Client: The target is the type III chaperone protein ShcF from Pseudomonas.

Target sequence: MKTNFDRWVDALIARYKLPTPAGKQFEDEVYRFMVNDDIPVKIYGERDGCIYLHSTLGAYQDKYEGFSRELLQANDFSLKKPCLILGLDNQYNLILHARLLPADIEGAQGIASFEHFIDSSSAIKNHFNLK

Starting nanobody sequence: EVQLLESGGGEVQPGGSLRLSCAASGFTISRYVMSWYRQAPGKQREWVSTILGNGTTYYAESVKGRFTISRDNAKNTLYLQMSSLRAEDTAVYYCARESIFSFLTGNRENLVWGQGTLVTVKP

Predicted structure:
């Protein structure tokens, strides 16, 4: 039986013309897409839980003195949604991730939430000129 | 000391053009998100246009096709080329320095602002 999360992913697949996932072979219900040919996105869902978006933005390299401080500064506190988090993974890739609530994936808001994450990923890659 | 100094405002007829400048000091302009905002009398300050570190640009719908944001990194100066001006474009225009997350979230609590330059489009 499809959940609201699965229906939301189906809508994204249709909207962005993404490849259909390999069915139910994935134990953790993780969807992996390449959006706009340059933004890798992982979508995680749990029953009755939060939805998570994750994108690898590019390899971290110190571009100039103070670059890491500017990245930390970019995570400045805000009461504004969404909760975007810029981080560094174990392989030194810059990543963006966000946590969505069930209400954030409903109807037109669900498309807007995903579009915002994609647009944010693109803007960050462009701003820092990441590959 | 971080400073932003706007210039180039003035009076113009409808359909006219103006170029605003924002001279930045105390930081490297291309390392930040740079934006133009405007505030009409009695109204809240509204976003106009943004340029990212790599040069990617964004515009409010009300100014698309009429305004062009640009910068000169050698002069550390931000520009706003305004054309096809209308009476509703009358406002004080502000240069601002933002973080990328301030731009993405719309959180304007910690922006660095210039003092503004007045643009008046005659009725």
């Amino acid at each position: 039986m499809k959940t609201n999360f699965d229906r939301w992913v189906d809508a994204l697949i249709a909207r962005y013309k993404l490849p259909t996932p390999a069915g139910k072979q994935f134990e953790d219900e993780v969807y992996r897409f390449m959006v706009n040919d340059d933004i890798p996105v992982k979508i995680y869902g749990e029953r009755d839980g939060c939805i998570y978006l994750h994108s690898t933005l590019g390899a971290y390299q110190d571009k100039y003195e103070g670059f890491s401080r500017e990245l930390l500064q970019a995570n400045d506190f805000s009461l504004k949604k969404p909760c975007l988090i810029l981080g560094l993974d174990n392989q030194y890739n810059l990543i963006l991730h966000a946590r969505l609530l069930p209400a954030d994936i409903e109807g037109a808001q669900g498309i807007a939430s995903f579009e915002h994450f994609i647009d944010s990923s693109s803007a960050i890659k462009n701003h820092f000129n990441l590959k | 000391e971080v400073q932003l100094l706007e210039s180039g405002g003035g009076e113009v007829q409808p359909g006219g053009s103006l170029r605003l400048s924002c001279a930045a000091s105390g930081f490297t302009i291309s390392r930040y998100v740079m934006s133009w905002y405007r505030q009409a009398p009695g109204k809240q300050r509204e976003w106009v246009s943004t340029i990212l570190g790599n040069g990617t640009t964004y515009y409010a719908e009300s100014v698309k096709g009429r305004f062009t944001i640009s910068r000169d990194n050698a002069k550390n100066t931000l520009y706003l080329q305004m054309s096809s001006l209308r009476a509703e474009d009358t406002a004080v225009y502000y240069c601002a320095r933002e973080s990328i997350f301030s731009f993405l979230t719309g959180n304007r609590e910690n922006l660095v602002w210039g003092q503004g330059t007045l643009v008046t489009v005659k009725p």

Consultant: All the structures, and the effect of every substitution, come from computational prediction rather than measurement.

Client: Numbering each chain sequentially, what does Ile29Leu in the binder's CDR1 do?

Consultant: It ranks about the same, so the starting design remains the parent sequence, the one each round builds on. Neither side chain keeps steady contact with the target, although the backbone of binder Arg31 gains a hydrogen bond to target His127.

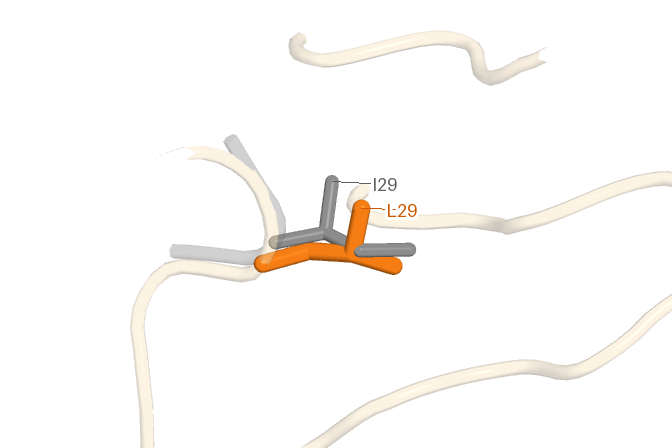
Ile29Leu, with the old side chain gray and the new one orange; target residues, blue in close-ups, are too distant to draw here. Throughout, dashed lines are the polar contacts of just the one model drawn; some don't hold up in repeat predictions, and the text doesn't count them.

Client: What about Arg31Tyr/Leu52Trp/Gly53Lys/Phe101Leu?

Consultant: That variant is far less likely to bind, by the model, and is dropped. In the parent sequence, binder Arg31 forms a salt bridge with target Glu70, Leu52 and Gly53 meet target His127, and Phe101 fills a largely hydrophobic patch. Lost charge or added CDR2 bulk could be responsible, but the variant cannot be placed reliably and no substitution is isolated.

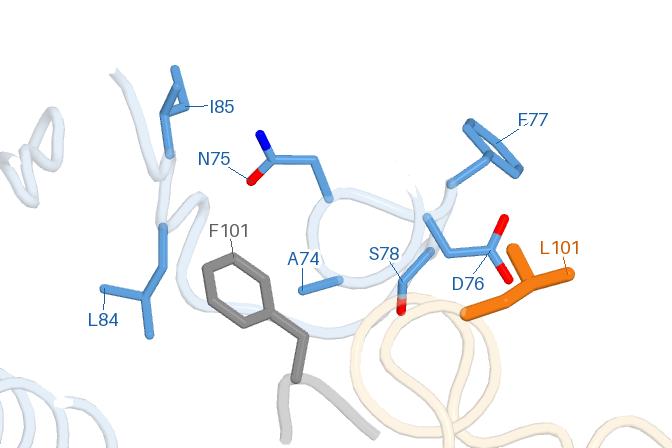
Phe101Leu overlaid on the parent pose, near target Ala74, Asn75, Leu84 and Ile85.

Client: How does Ser99Asn fare?

Consultant: The ranking is essentially unchanged, and serine stays. This CDR3 serine has no consistent partner, while the longer asparagine reaches target Ala74. That contact alone brings no clear benefit.

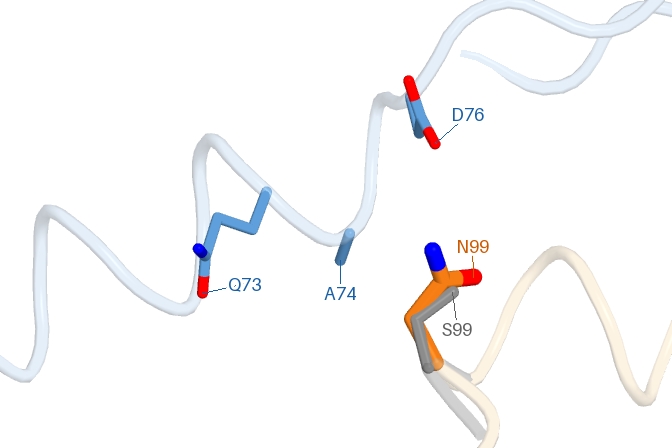
Ser99Asn beside target Gln73, Ala74 and Asp76.

Client: And Val33Leu?

Consultant: It is predicted to destabilize the complex severely, so valine stays. Binder Val33, in CDR1, rests against target His127, and with leucine no dependable arrangement emerges. Both are hydrophobic, which suggests that the trouble lies in leucine's extra length or different branching.

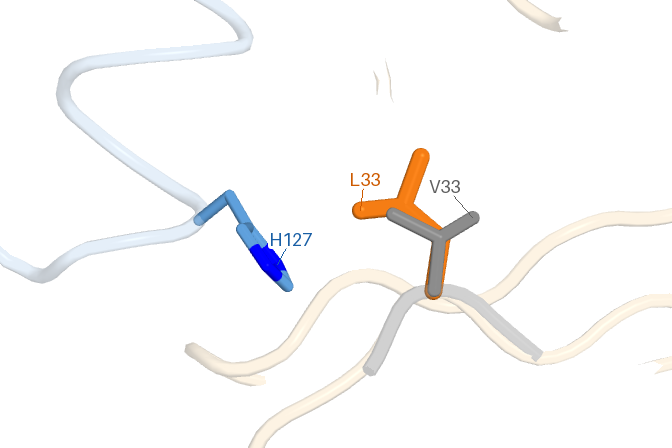
Val33Leu overlaid on the parent pose, beside target His127.

Client: What happens with Gly53Thr?

Consultant: It ranks far worse and is discarded. The backbone of this CDR2 glycine hydrogen-bonds to target His127, whereas the threonine variant has no trustworthy placement. A branched side chain may obstruct that close approach, or disfavor a loop shape that glycine allows.

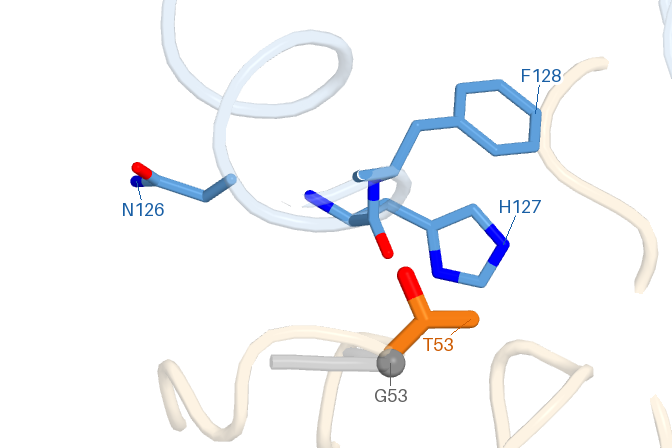
Gly53Thr overlaid on the parent pose, near target Asn126, His127 and Phe128.

Client: What does Tyr32Phe do?

Consultant: It ranks level with the parent sequence, which is retained. The CDR1 tyrosine only grazes target Glu70 and His127, while phenylalanine lies against Glu70. The hydroxyl seems dispensable in this background.

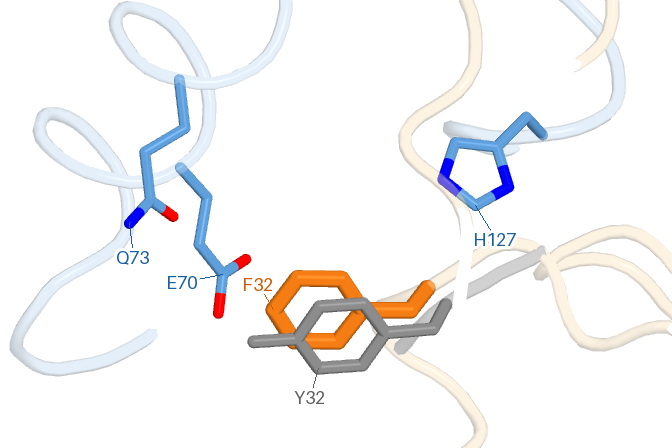
Tyr32Phe with target Glu70, Gln73 and His127.

Client: How about Gly53Ser/Thr56Ile/Phe101Tyr/Gly106Gln?

Consultant: By the model, binding becomes far less likely, and none is kept. Binder Thr56 and Gly106 only brush target Asn126 and Lys80, respectively. The other substitutions put a side chain at the closely approaching position 53 and a polar hydroxyl on a ring in hydrophobic surroundings. Either could hurt, but the new geometry is too uncertain to tell.

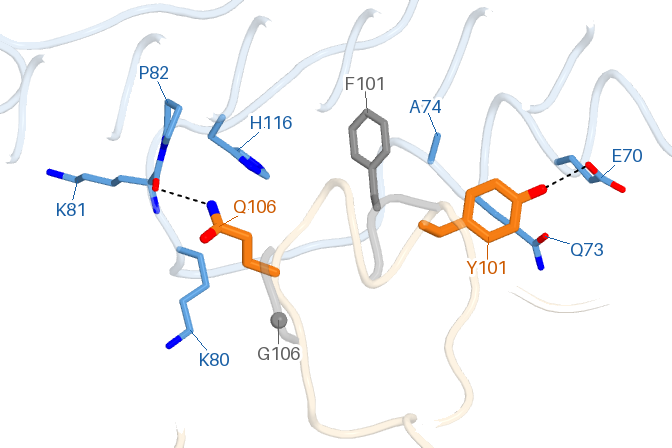
Phe101Tyr and Gly106Gln, with target residues including Gln73, Ala74, Lys80 and Pro82.

Client: And Ile29Leu/Ser99Gly/Phe103Trp/Leu111Ala?

Consultant: This set ranks worse and is left behind. None of these positions holds steady target contact before or after, yet the binder shifts. Its Val33 and Gly53 lose target His127, and its Leu52 loses target Ala123. Meanwhile, binder Ile100 reaches target Glu70 and Gln73, and binder Phe101 meets His127. The effect looks indirect, perhaps through a more flexible CDR3 with glycine at 99.

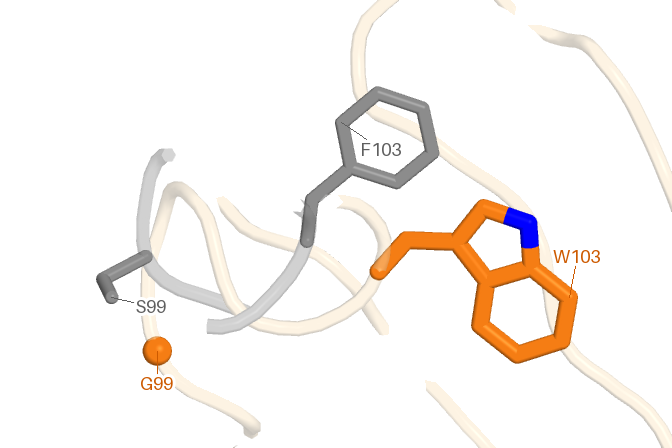
Phe103Trp and Ser99Gly, with no target residue near enough to draw.

Client: What comes of Tyr32Leu/Tyr58Arg/Gly106Ser/Asn110Arg?

Consultant: Strong destabilization is predicted, so the parent sequence stands. Binder Asn110 originally hydrogen-bonds to target Asp76, and the other three positions touch the target only lightly. Replacing two aromatic rings might disturb the binder's loops, but with no reliable structure, the contacts do not explain the loss.

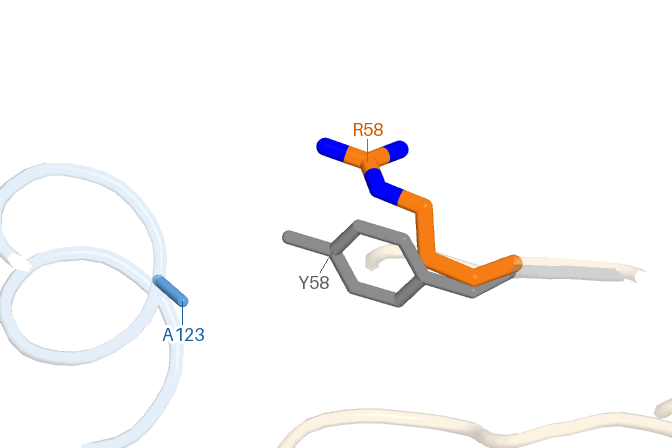
Tyr58Arg overlaid on the parent pose, beside target Ala123.

Client: What about Phe101Leu alone?

Consultant: It ranks far better and becomes the parent sequence. The CDR3 phenylalanine contacts target Ala74, Asn75, Leu84, Ile85, Leu86, Leu96 and Ile124. Leucine keeps Ala74, Asn75 and Leu84, and binder Ile100 loses target Ala123. In exchange, binder Tyr32 hydrogen-bonds to target Gln73, Ser99 meets target Ala74, and Thr105 meets target Leu84.

A smaller side chain that is still hydrophobic may let the surrounding loops seat better. The same substitution appears in the second round, which shows how companions can mask a favorable change.

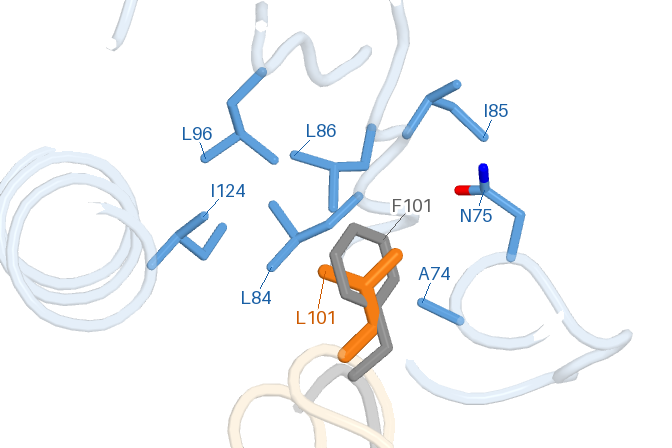
Phe101Leu among target Ala74, Asn75, Leu84, Ile85, Leu86, Leu96 and Ile124.

Client: How does Leu52Trp/Thr56Ile/Gly106Lys/Asn110Arg compare?

Consultant: It ranks far below the new parent sequence and is dropped. Binder Leu52 normally lies against target Ala123 and His127, where tryptophan may be too large. Lysine at 106 could also bring like charge near target Lys80. Both ideas are tentative, since the variant has no well-defined docking.

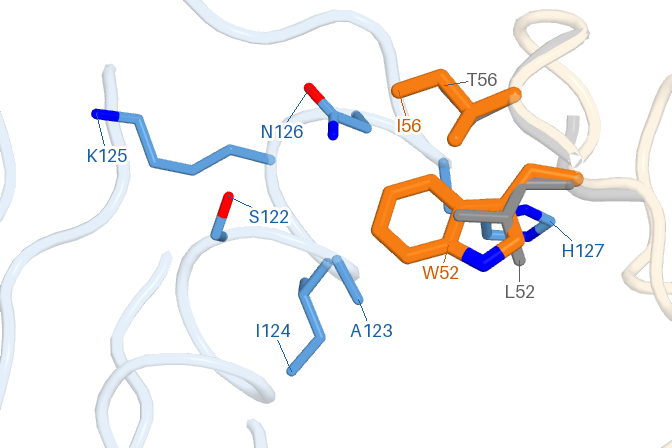
Leu52Trp and Thr56Ile overlaid on the parent pose, near target Ala123, Asn126 and His127.

Client: And Val33Asn/Asn54Leu/Tyr58Trp/Thr105Glu?

Consultant: The model makes this variant far less likely to bind, so nothing carries forward. Leucine at 54 lacks the amide that can hydrogen-bond to the backbone of target Asn126. Position 33 turns polar beside target His127, and position 105 becomes charged beside hydrophobic target Leu84. Each is a plausible cost, though the uncertain structure singles out none.

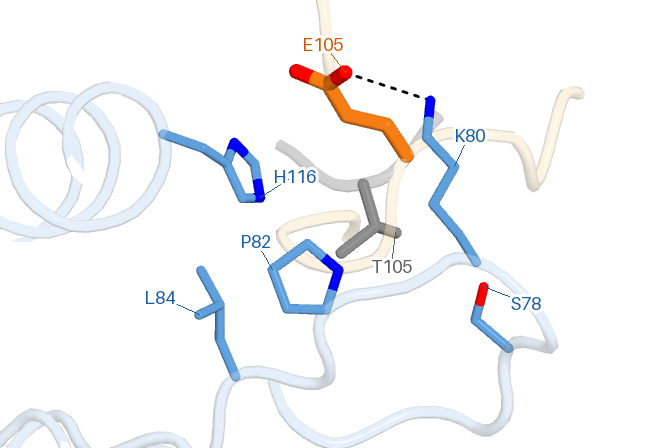
Thr105Glu with target Ser78, Lys80, Pro82, Leu84 and His116.

Client: What does Tyr32His/Ile100Ser/Leu101Val/Gly106Glu do?

Consultant: It is predicted to destabilize the complex greatly and is set aside. In the parent sequence, binder Tyr32 bonds to target Gln73, and Ile100 nestles against target Ile124, His127 and Phe128. Serine at 100 and a shorter valine at 101 would remove hydrophobic surface. That may contribute, but no credible arrangement is available to check it.

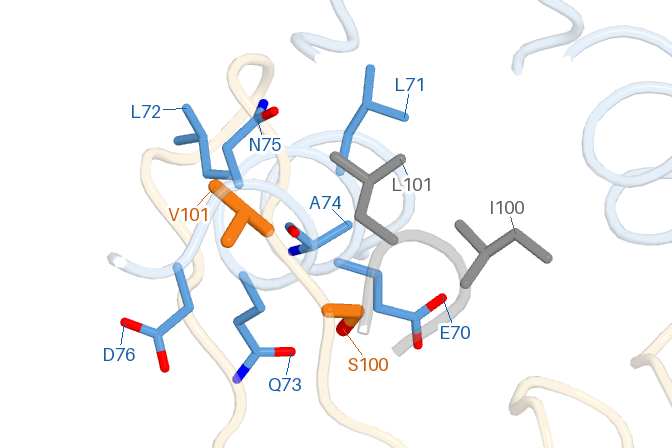
Leu101Val and Ile100Ser overlaid on the parent pose, along target Glu70 through Asp76.

Client: What about Asn110Arg alone?

Consultant: The ranking hardly moves, and the parent sequence stays. Arginine trades this CDR3 position's hydrogen bond with target Asp76 for a salt bridge, and binder Tyr32 gains contact with target Glu70. The charges are complementary, but exchanging one polar interaction for another may yield little.

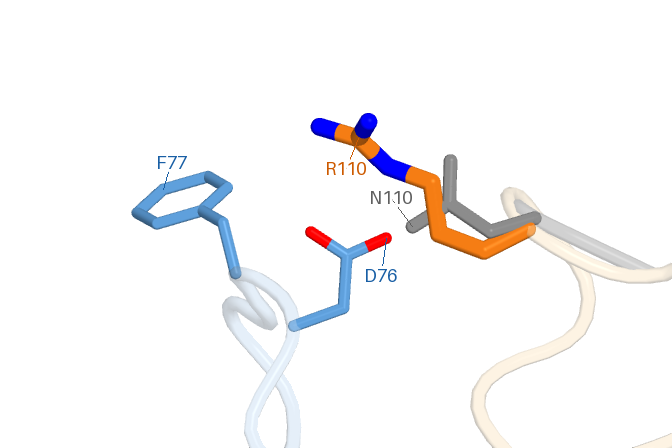
Asn110Arg beside target Asp76 and Phe77.

Client: How does Ser99Thr/Leu101Phe/Phe103Trp/Leu111Ala fare?

Consultant: It ranks worse and is not adopted. Binder Phe101 again reaches target Leu86, Leu96 and Ile124, but the hydrogen bonds from binder Tyr32 to target Gln73 and from the binder's Leu104 backbone to target His116 disappear. Binder Thr105 leaves target Leu84, and position 99 gives up target Ala74 for a glancing touch on Gln73. This roughly reverses the Phe101Leu pattern, making the ring a likely, though unisolated, cause.

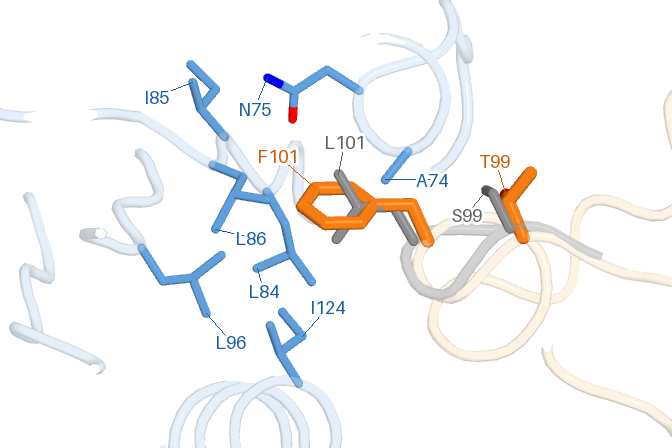
Leu101Phe and Ser99Thr, with target residues including Ala74, Leu84, Leu96 and Ile124.

Client: And Ser99Asn/Phe103Trp/Asn110Arg/Leu111Ala?

Consultant: This combination is predicted to stabilize the complex, and all four enter the parent sequence. Where binder Ser99 meets only target Ala74, asparagine also contacts Gln73 and hydrogen-bonds to its backbone. Binder Arg110 forms the salt bridge with target Asp76, lies against Phe77 and bonds to that residue's backbone. Binder Trp103 skims target Ala123, while Ala111 has no steady partner. Elsewhere, binder Asn54 gains target Asn129, and Leu101 gains target Ile85.

The new hydrogen bonds offer a plausible explanation. However, Ser99Asn and Asn110Arg are each neutral alone in their earlier rounds, so the credit belongs to the set.

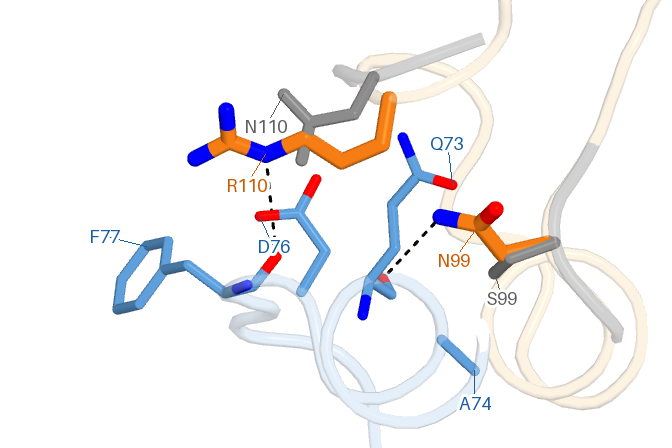
Asn110Arg and Ser99Asn with target Gln73, Ala74, Asp76 and Phe77.

Client: What does Glu109Asp do?

Consultant: It makes no appreciable difference to the ranking, so glutamate stays. The substitution shortens a CDR3 side chain while preserving its charge, and neither version engages the target consistently.

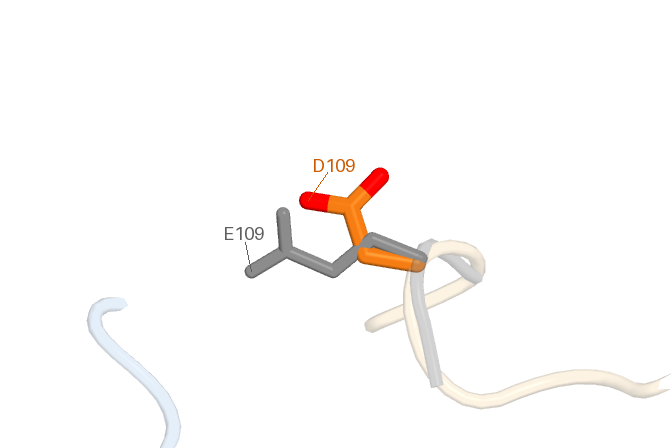
Glu109Asp, with no target residue close enough to draw.

Client: Which design ranks best overall?

Consultant: The one carrying Ser99Asn/Phe101Leu/Phe103Trp/Asn110Arg/Leu111Ala. It ranks far better than the start, and its interface is predicted with confidence.

Final sequence: EVQLLESGGGEVQPGGSLRLSCAASGFTISRYVMSWYRQAPGKQREWVSTILGNGTTYYAESVKGRFTISRDNAKNTLYLQMSSLRAEDTAVYYCARENILSWLTGNRERAVWGQGTLVTVKP

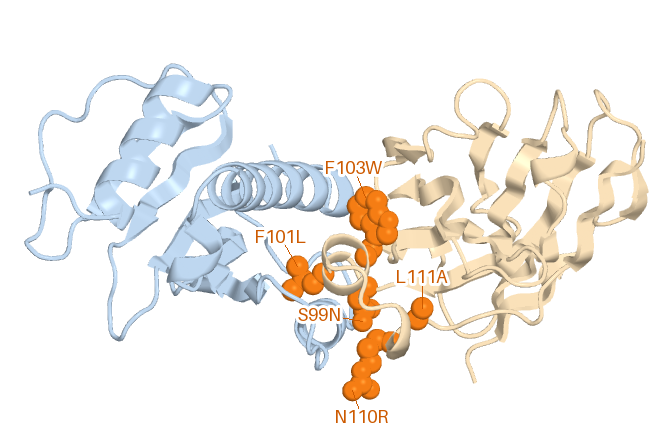
The whole final complex, with the target pale blue, the binder pale orange and side chains that differ from the start as orange spheres.

Client: What does this target want from a binder?

Consultant: The predictions favor a hydrophobic CDR3 center of moderate size. Binder Ile100, Leu101 and Leu104 cover the surface around target Ala74, Leu84 and Ile124, with Thr105 alongside. The clearest preference is leucine over phenylalanine at 101, even though the ring reaches more of the target.

Around that center, the favored design has polar partners. Binder Arg31 and Arg110 pair with target Glu70 and Asp76. Binder Tyr32 and Asn99 hydrogen-bond to target Gln73, Asn107 to target Phe77 and Ser78, and Asn54 to target Asn126. Their individual contributions are less certain.

Near target His127, the predictions favor keeping binder Val33 and Gly53 small, since Val33Leu and Gly53Thr each rank far worse alone. They also discourage tryptophan at binder position 52, serine at 100 and glutamate at 105, although those warnings rest only on combined substitutions.